A lone tryptophan, set in a strand near leucine, valine and several basic side chains, marks this site on SsrA-binding protein, the bacterial partner of tmRNA in ribosome rescue. The binder is a helical miniprotein of 71 residues. All structures and binding outcomes here are computed rather than measured.

Target: MSAEISVNRKALRDYHILERFEAGLELKGTEVKSIRLGLANINNAFARVENGQAYVYDIDIQPYVRASFEQHESKRIRRLLLHKQEIDRLFGQTQIKGHTLVALRLYWKDARVKIEIAVGKGKEAGDKRQDLKAKATKRETDREVARFNKKHA

Starting binder: DLGLILAEAYNLADRLAYSLKRGDAPDKEAIMRRIGSKLRKIRNDPDKYGDLVAYMRENLSPEDVEFILSQ

The predicted pose of the binder on its target:
Amino acid sequence: MSAEISVNRKALRDYHILERFEAGLELKGTEVKSIRLGLANINNAFARVENGQAYVYDIDIQPYVRASFEQHESKRIRRLLLHKQEIDRLFGQTQIKGHTLVALRLYWKDARVKIEIAVGKGKEAGDKRQDLKAKATKRETDREVARFNKKHA
Amino acid sequence: DLGLILAEAYNLADRLAYSLKRGDAPDKEAIMRRIGSKLRKIRNDPDKYGDLVAYMRENLSPEDVEFILSQ
């Protein structure tokens, strides 16, 4: 049974969607609890491929209020669970000018959280803003990805 | 809450399966024991239990599945 958790309506409005991918999402237990309570928002979420892995940015999963001792950072960078072929395809798409990776929706597929990642081509007005946002975020991304990999290695 | 237990179990299974494919599965046994604990809590729902076990057999090695089931 599929049920939508959150939809990125701005991305659907602002981009021509060229290709869609269903991915898993690497979540902490407290994030699963928050998502089940409806406390997730995917507006403005986007993805990048770094060092052979795909990551999603700016998903807002609010902290679980009754968490015991572990809490998650609401907008932390999260790893996308994709097959290697899909990651390679996404990486190739990021090399094409005007193409970007956006997150379109977050949903339940039965008991599993899934996220739809899309290759989008910005409609005229969005291309330069998108490129500038991606460049500004990349430096922060590299630092946080390194932290994530060290913590989980 | 059965729904939450299932969501947590599938999340752990997905994390484990993905980490093993990358060759970076620290705490493999701890994660497997946590999945086993979740399975015990849903044992009285044979459809949901069976679905999760089938999912694990598709995504994990037979050896790892048997370890999880033995917990």

The binder's first helix makes most of the starting contacts. Its Ala7 rests on that tryptophan, Trp108, while Tyr10, Asn11 and Tyr18 meet nearby loops and strands of the target. Each mutant is built from and compared with the template, the best design so far.

## Positions 6 and 26

Leu6→Gln with Pro26→Ala is evaluated for binding, and the prediction is unfavorable. Leu6, in the first helix, only grazes target Ala111, whereas glutamine packs against it. Binder loop position 26 has no lasting contact in either form. The contacts do not explain the loss, and neither swap is kept.

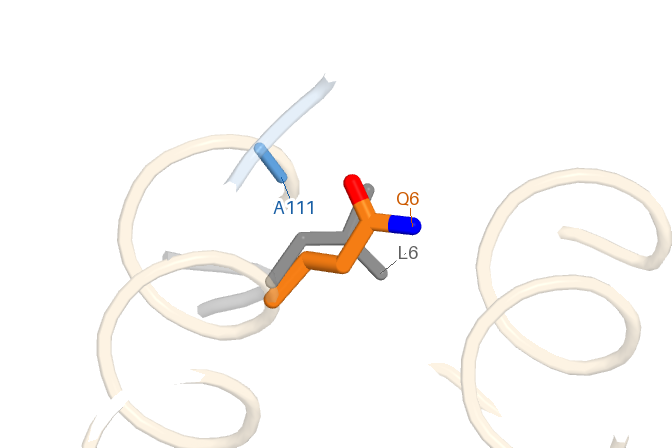
Leu6→Gln beside target Ala111, with the old side chain gray, the new one orange and the target blue. The close-ups each come from a single predicted structure, whose polar contacts are dashed; the text goes by what most predictions agree on, which may be fewer bonds.

## Positions 10 and 18

The predicted outcome for Tyr10→Leu with Tyr18→Phe, relative to the template, is a large loss. Tyr10 lies against target Ala111 and Arg112, while Tyr18 hydrogen-bonds to target Gln53 and rests on Arg79, Leu81 and Leu82. The mutant cannot be placed reliably. Losing either the ring at 10 or the hydroxyl at 18 could be responsible.

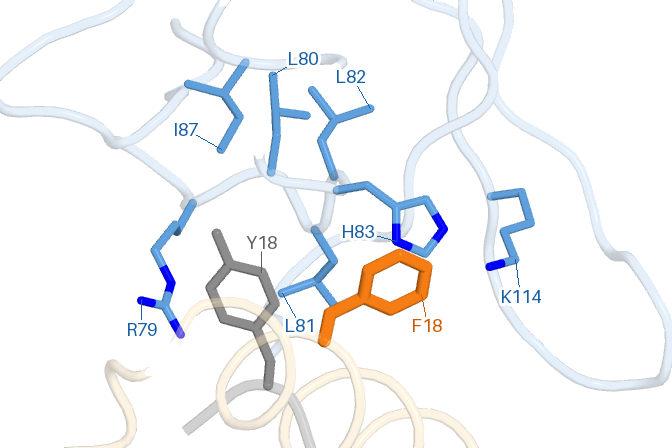
Tyr18→Phe among target Arg79, Leu81, Leu82 and His83.

## Position 10

The binder bearing Tyr10→Asp is expected to hold the target far less well than the template. A short carboxylate replaces the ring that covers target Ala111 and Arg112, and no dependable pose emerges. A charge complementary to the arginine appears to be no substitute for broad packing.

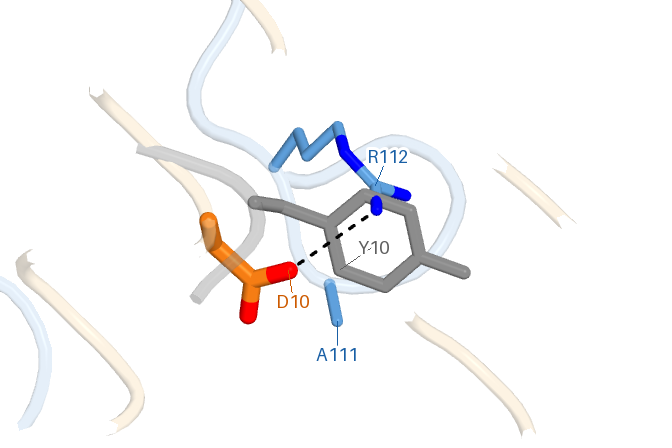
Tyr10→Asp beside target Ala111 and Arg112.

## Position 14

Set against the template, Asp14→Ile is computed to bind far worse. The aspartate, midway along the first helix, just brushes target Leu81 and Arg112; with isoleucine, the binder's placement is uncertain. Such light contacts explain little, though this basic neighborhood may prefer an acid to a branched hydrocarbon.

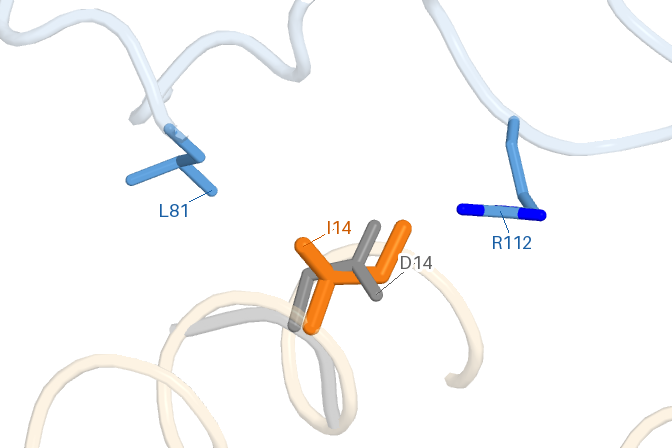
Asp14→Ile laid onto the earlier pose, near target Leu81 and Arg112.

## Positions 8 and 14

Glu8→Leu with Asp14→Glu is assessed for binding, and the prediction is favorable. Leu8 keeps the old contact with target Val32 and adds Gly29, a nonpolar patch suited to leucine. Glu14, one methylene longer than aspartate, packs against target Leu81 and forms a salt bridge with Lys114.

Either swap may supply the gain, which comes although binder Tyr18 loses its hydrogen bond to target Gln53 and its packing on Arg79, and binder Tyr55 its hydrogen bond to target Arg112. This mutant becomes the template.

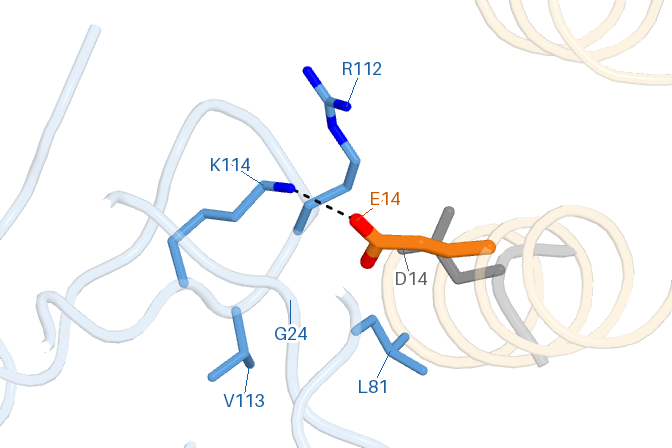
Asp14→Glu among target Leu81, Arg112 and Lys114.

## Positions 6, 11 and 22

For Leu6→Ser, Asn11→Ile and Arg22→Asn, the modelled result is a large loss of binding, with no trustworthy pose. In the template, Asn11 hydrogen-bonds to the backbone of target Leu27, which an isoleucine side chain cannot do. That is a plausible cause, but the swaps also disturb Leu6, near target Ala111, and Arg22, which bonds to target Gln53 and the Leu82 backbone.

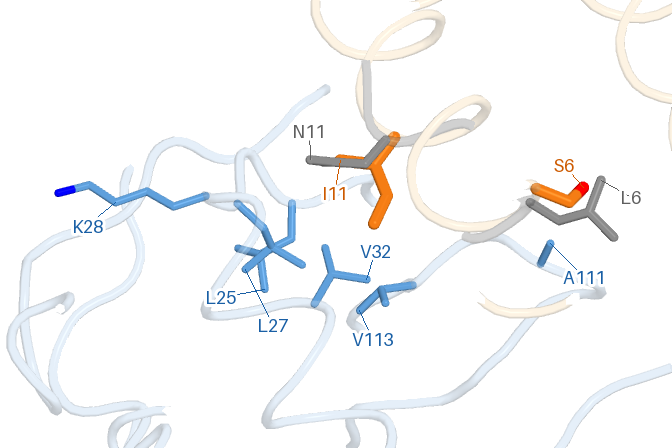
Asn11→Ile and Leu6→Ser laid onto the earlier pose, near target Leu27, Val32 and Ala111.

## Position 22

With Arg22→Leu, the binder is predicted to grip the target better than the template does. Arg22, toward the end of the first helix, hydrogen-bonds to target Gln53 and the Leu82 backbone, but sits close to the like charge of Arg79. Leucine instead packs against target Lys84 and Ile87. Relief from repulsion and new nonpolar contact apparently outweigh the lost bonds, and the swap is kept.

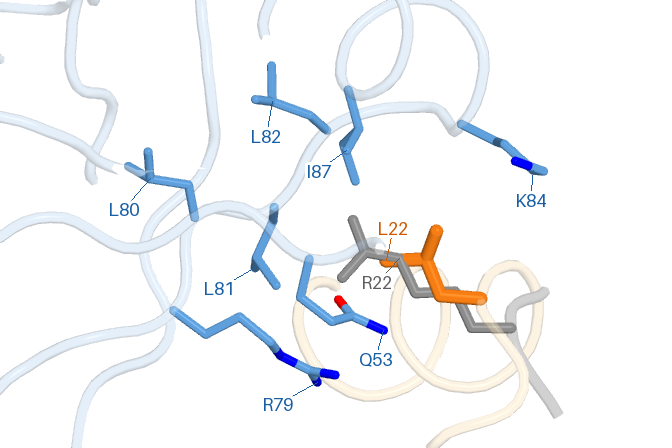
Arg22→Leu among target Gln53, Arg79, Lys84 and Ile87.

## Positions 14 and 19

Compared with the template, Glu14→Ile with Ser19→Glu comes out far worse in predicted binding. Ile14 touches target Arg112 but gives up Leu81 and the Lys114 salt bridge. Ser19 hydrogen-bonds to target Arg79, whereas Glu19 lies near another acid, target Glu26. The binder shifts, its Tyr18 and Leu22 losing packing on target Leu82, His83 and Lys84. Both charge changes may contribute.

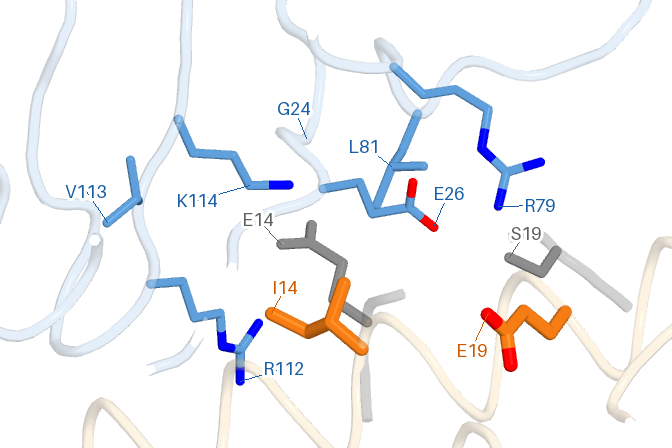
Glu14→Ile and Ser19→Glu with target Glu26, Arg79, Arg112 and Lys114.

## Positions 19, 55 and 62

Ser19→Asn, Tyr55→Trp and Pro62→Glu are tested together, and the computed verdict on binding is favorable. Asn19 preserves the hydrogen bond to target Arg79, and Trp55, in the third helix, keeps the packing on target Arg112 with a larger ring. Position 62, in the fourth helix, makes no steady contact before or after.

Elsewhere, binder Leu6 settles on target Ala111, and binder Glu14 moves its packing from target Leu81 to Arg112. Binder Tyr18 regains its bond to target Gln53 but leaves His83, and binder Leu22 leaves target Lys84. No single swap can be credited, and all three enter the template.

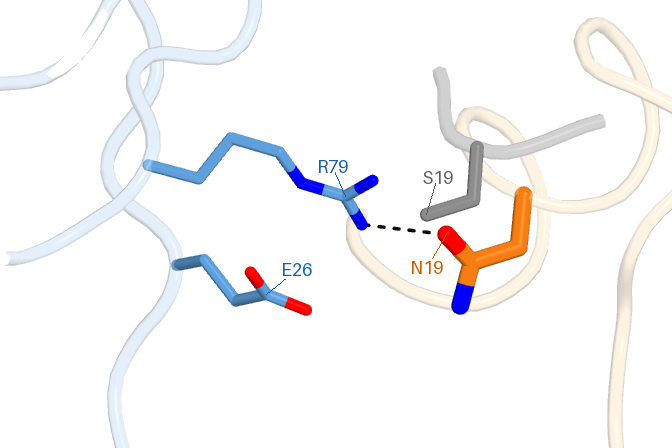
Ser19→Asn beside target Glu26 and Arg79.

## Position 14 again

The expected effect of Glu14→Phe on binding is a large loss relative to the template. Glutamate lies along target Arg112 and pairs with Lys114, while the phenylalanine mutant finds no convincing pose. As with isoleucine, a bulky, uncharged group seems ill suited to these basic neighbors.

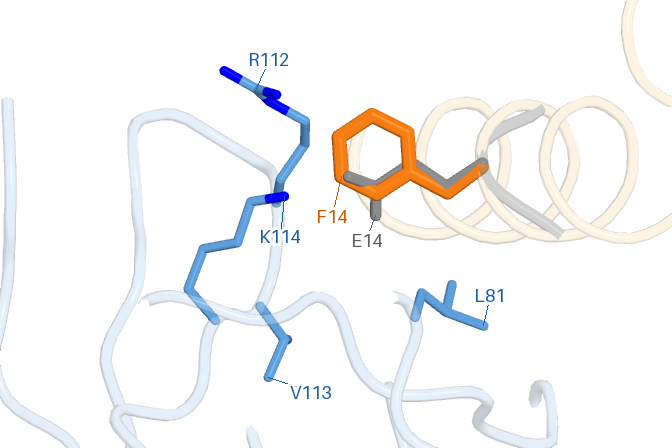
Glu14→Phe laid onto the earlier pose, near target Leu81, Arg112 and Lys114.

## Positions 18 and 21

The mutant carrying Tyr18→Ile and Lys21→Phe is predicted to bind less well than the template. Ile18 packs against target Leu81, Leu82 and His83, but lacks tyrosine's hydrogen bonds to Gln53 and the Leu82 backbone. Phe21 rests on target His83, which lysine only skims. Binder Asn11 also trades its contacts with target Leu27 and Val32 for a bond to the Leu25 backbone. The added packing seemingly fails to repay these losses.

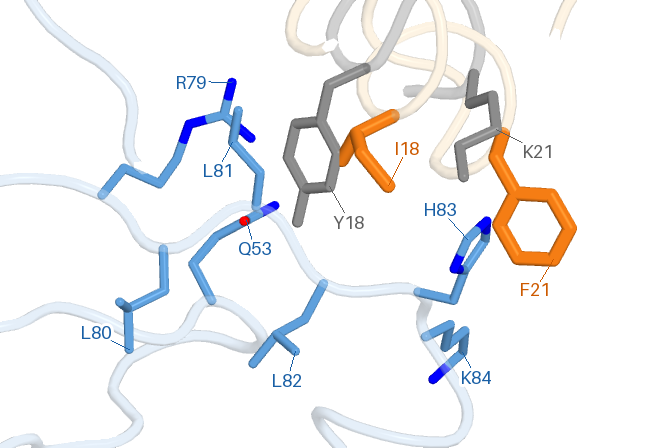
Tyr18→Ile and Lys21→Phe among target Gln53, Leu81, Leu82 and His83.

## Positions 11 and 18

Next to the template, Asn11→Val with Tyr18→Glu is modelled as binding far worse, and its pose is unresolved. Valine cannot reproduce asparagine's side-chain bond to the backbone of target Leu27. Glutamate puts a charge where the tyrosine ring covers target Leu81 and Leu82. Either change might be enough.

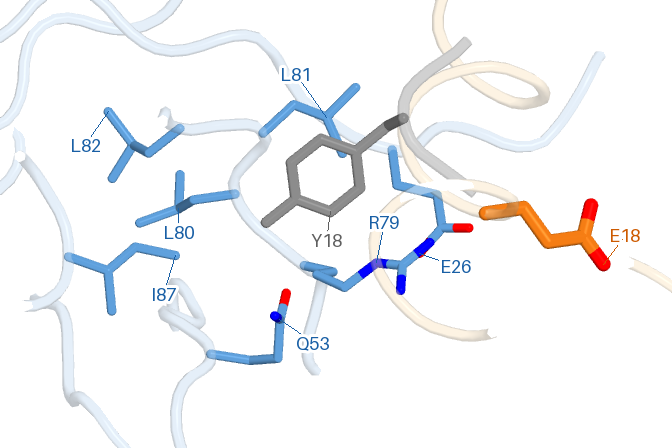
Tyr18→Glu laid onto the earlier pose, near target Gln53, Arg79, Leu81 and Leu82.

## Positions 6 and 21

Leu6→Arg with Lys21→Leu is evaluated for binding, and the prediction is strongly unfavorable. In the template, Leu6 packs against target Ala111 and Lys21 hardly reaches target His83. The mutant has no reliable placement. An arginine may be unwelcome near target Lys109 and Arg112, but its effect is not isolated.

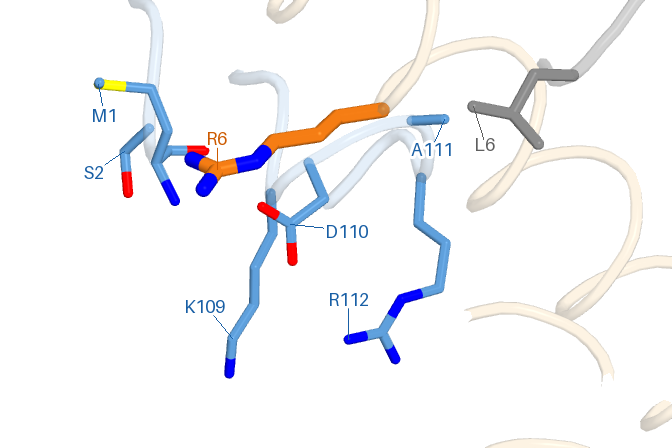
Leu6→Arg laid onto the earlier pose, near target Lys109, Asp110, Ala111 and Arg112.

## Positions 7, 8 and 10

For Ala7→Trp, Leu8→Asn and Tyr10→His, the computed binding outcome is a large loss. Tryptophan may crowd target Trp108 where alanine fits, asparagine brings a polar group to target Gly29 and Val32, and histidine offers target Ala111 and Arg112 a smaller ring. With three swaps and no secure pose, the causes cannot be separated.

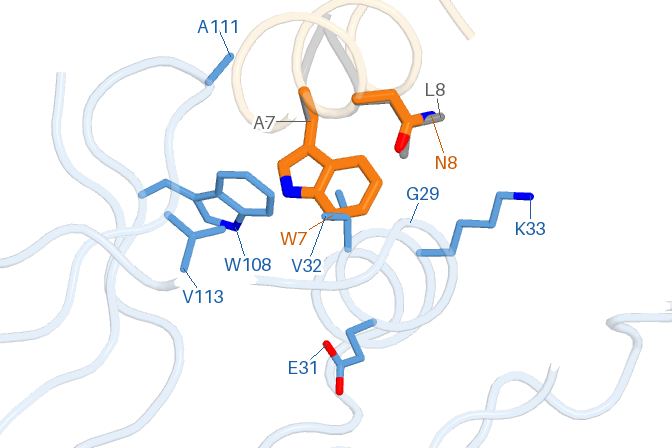
Ala7→Trp and Leu8→Asn laid onto the earlier pose, near target Gly29, Val32 and Trp108.

## Positions 8 and 14 again

The binder with Leu8→Ile and Glu14→Asp is expected to attach far more weakly than the template. Ile8 retains the contacts with target Gly29 and Val32, and binder Leu4 gains one with that valine. Asp14 touches target Leu81 but loses the Arg112 packing and Lys114 salt bridge. This suggests that the acid's reach matters, although isoleucine, a poorer helix former than leucine, may share the blame.

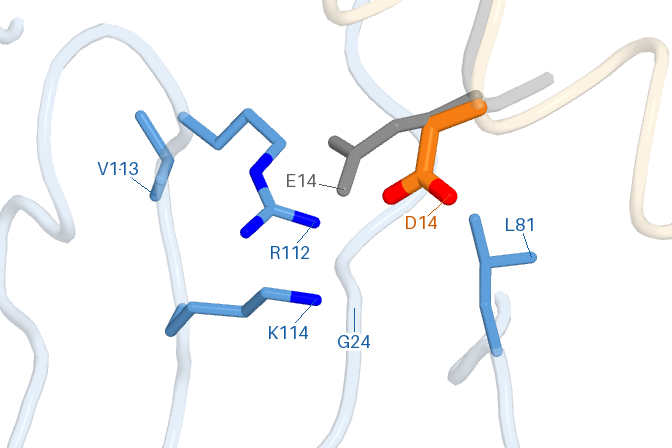
Glu14→Asp among target Leu81, Arg112 and Lys114.

## Positions 4 and 10

Against the template, Leu4→Gln with Tyr10→Ala is far worse in predicted binding. Leu4 lies along target Lys33 and Arg36, whose hydrocarbon stems may suit leucine better than glutamine. Alanine removes the ring that covers target Ala111 and Arg112. The mutant's position is too uncertain to assign new contacts.

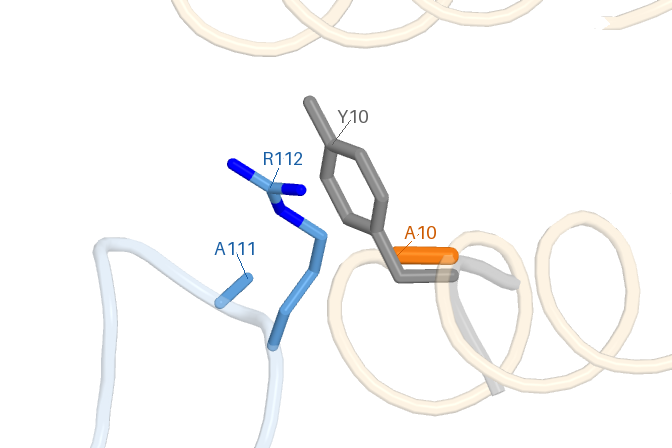
Tyr10→Ala laid onto the earlier pose, beside target Ala111 and Arg112.

## Positions 6 and 10

Leu6→Phe with Tyr10→Gly is assessed for binding, and the computed verdict is strongly unfavorable. Phe6 keeps the contact with target Ala111 and adds Asp110, but Gly10 scarcely meets target Ala111 and Arg112. The pose shifts, and binder Asn11 loses its packing on target Leu27. Glycine probably leaves a gap and may also loosen the helix.

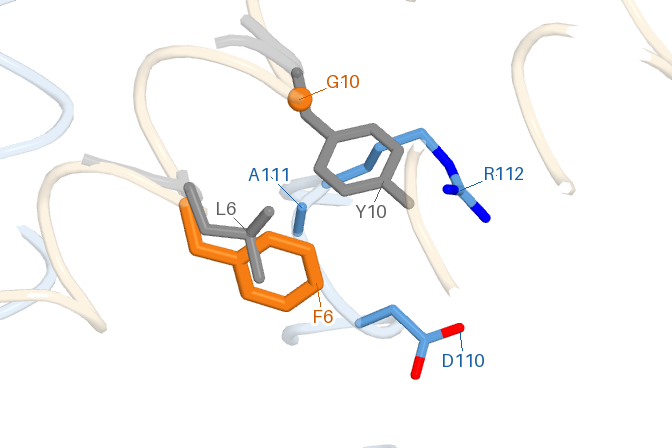
Tyr10→Gly and Leu6→Phe beside target Asp110, Ala111 and Arg112.

## Positions 10 and 11

The predicted result of Tyr10→Phe with Asn11→Ala is a large loss of binding, with no well-defined pose. Phenylalanine retains a ring that could cover target Ala111 and Arg112, whereas alanine removes the amide that bonds to target Leu27. Position 11 is the likelier cause, but the tyrosine hydroxyl may matter too.

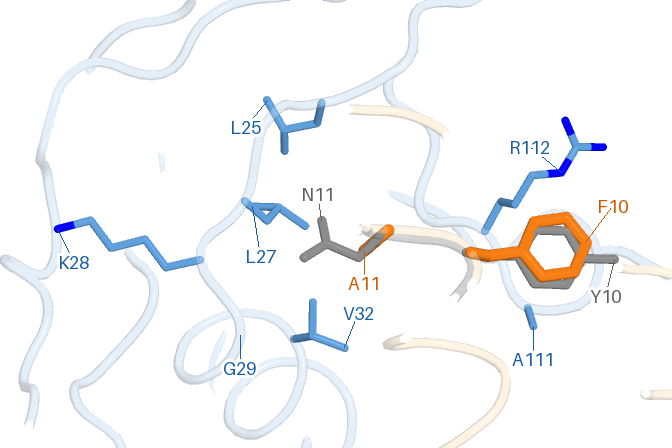
Asn11→Ala and Tyr10→Phe laid onto the earlier pose, near target Leu27, Val32, Ala111 and Arg112.

## Positions 7, 11 and 14

Bearing Ala7→Asp, Asn11→Ala and Glu14→Gln, the binder is predicted to hold far less well than the template. It adopts a different pose, in which these positions leave target Trp108, Leu27 and Lys114. Asp7 instead bonds to target Tyr64 and Arg66, Ala11 touches target Leu37, and Gln14 bonds to the backbone of target Pro63 and Val65. The new contacts apparently do not make up for the old.

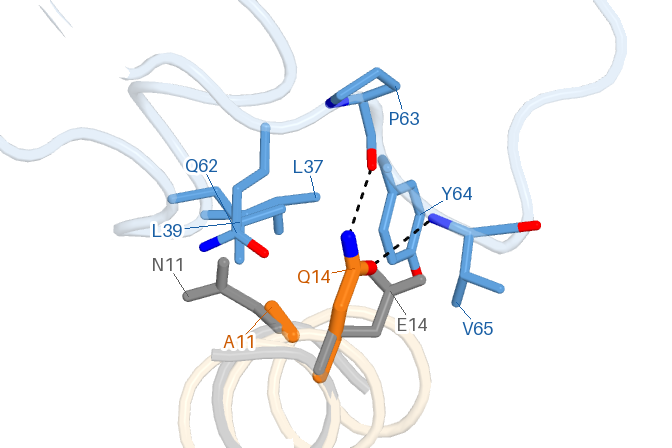
Glu14→Gln and Asn11→Ala, with the old binder laid onto the new pose, near target Leu37, Pro63, Tyr64 and Val65.

## What the target asks of a binder

The best design carries Glu8→Leu, Asp14→Glu, Ser19→Asn, Arg22→Leu, Tyr55→Trp and Pro62→Glu. It is predicted to bind far better than the start, through a confidently modelled interface.

Final binder: DLGLILALAYNLAERLAYNLKLGDAPDKEAIMRRIGSKLRKIRNDPDKYGDLVAWMRENLSEEDVEFILSQ

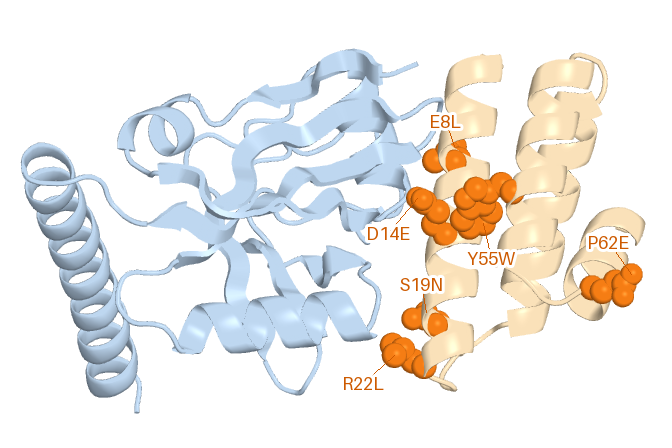
The whole final complex, with the target pale blue, the binder pale orange and side chains that differ from the start as orange spheres.

The predictions favor a helix that combines nonpolar packing with well-placed polar groups. Single swaps support tyrosine over aspartate at binder position 10, against target Ala111 and Arg112; an acid over a hydrophobe at 14; and leucine over arginine at 22. Glutamate appears to be the better acid, since it reaches target Lys114.

Combined swaps suggest, less directly, a small residue at 7 against target Trp108, leucines at 6 and 8, asparagine at 11 for the backbone of target Leu27, and tyrosine at 18 to cover target Leu81 and Leu82 while bonding to Gln53. In the favored model, binder Asp1 and Leu4 also meet target Arg36, Asn19 bonds to target Arg79, and Trp55 rests on target Arg112.

The predictions discourage removing the rings at 10 and 18, the amide at 11 or the charge at 14. They also argue against like charges in close company, such as an acid near target Glu26 or an arginine near target Arg79.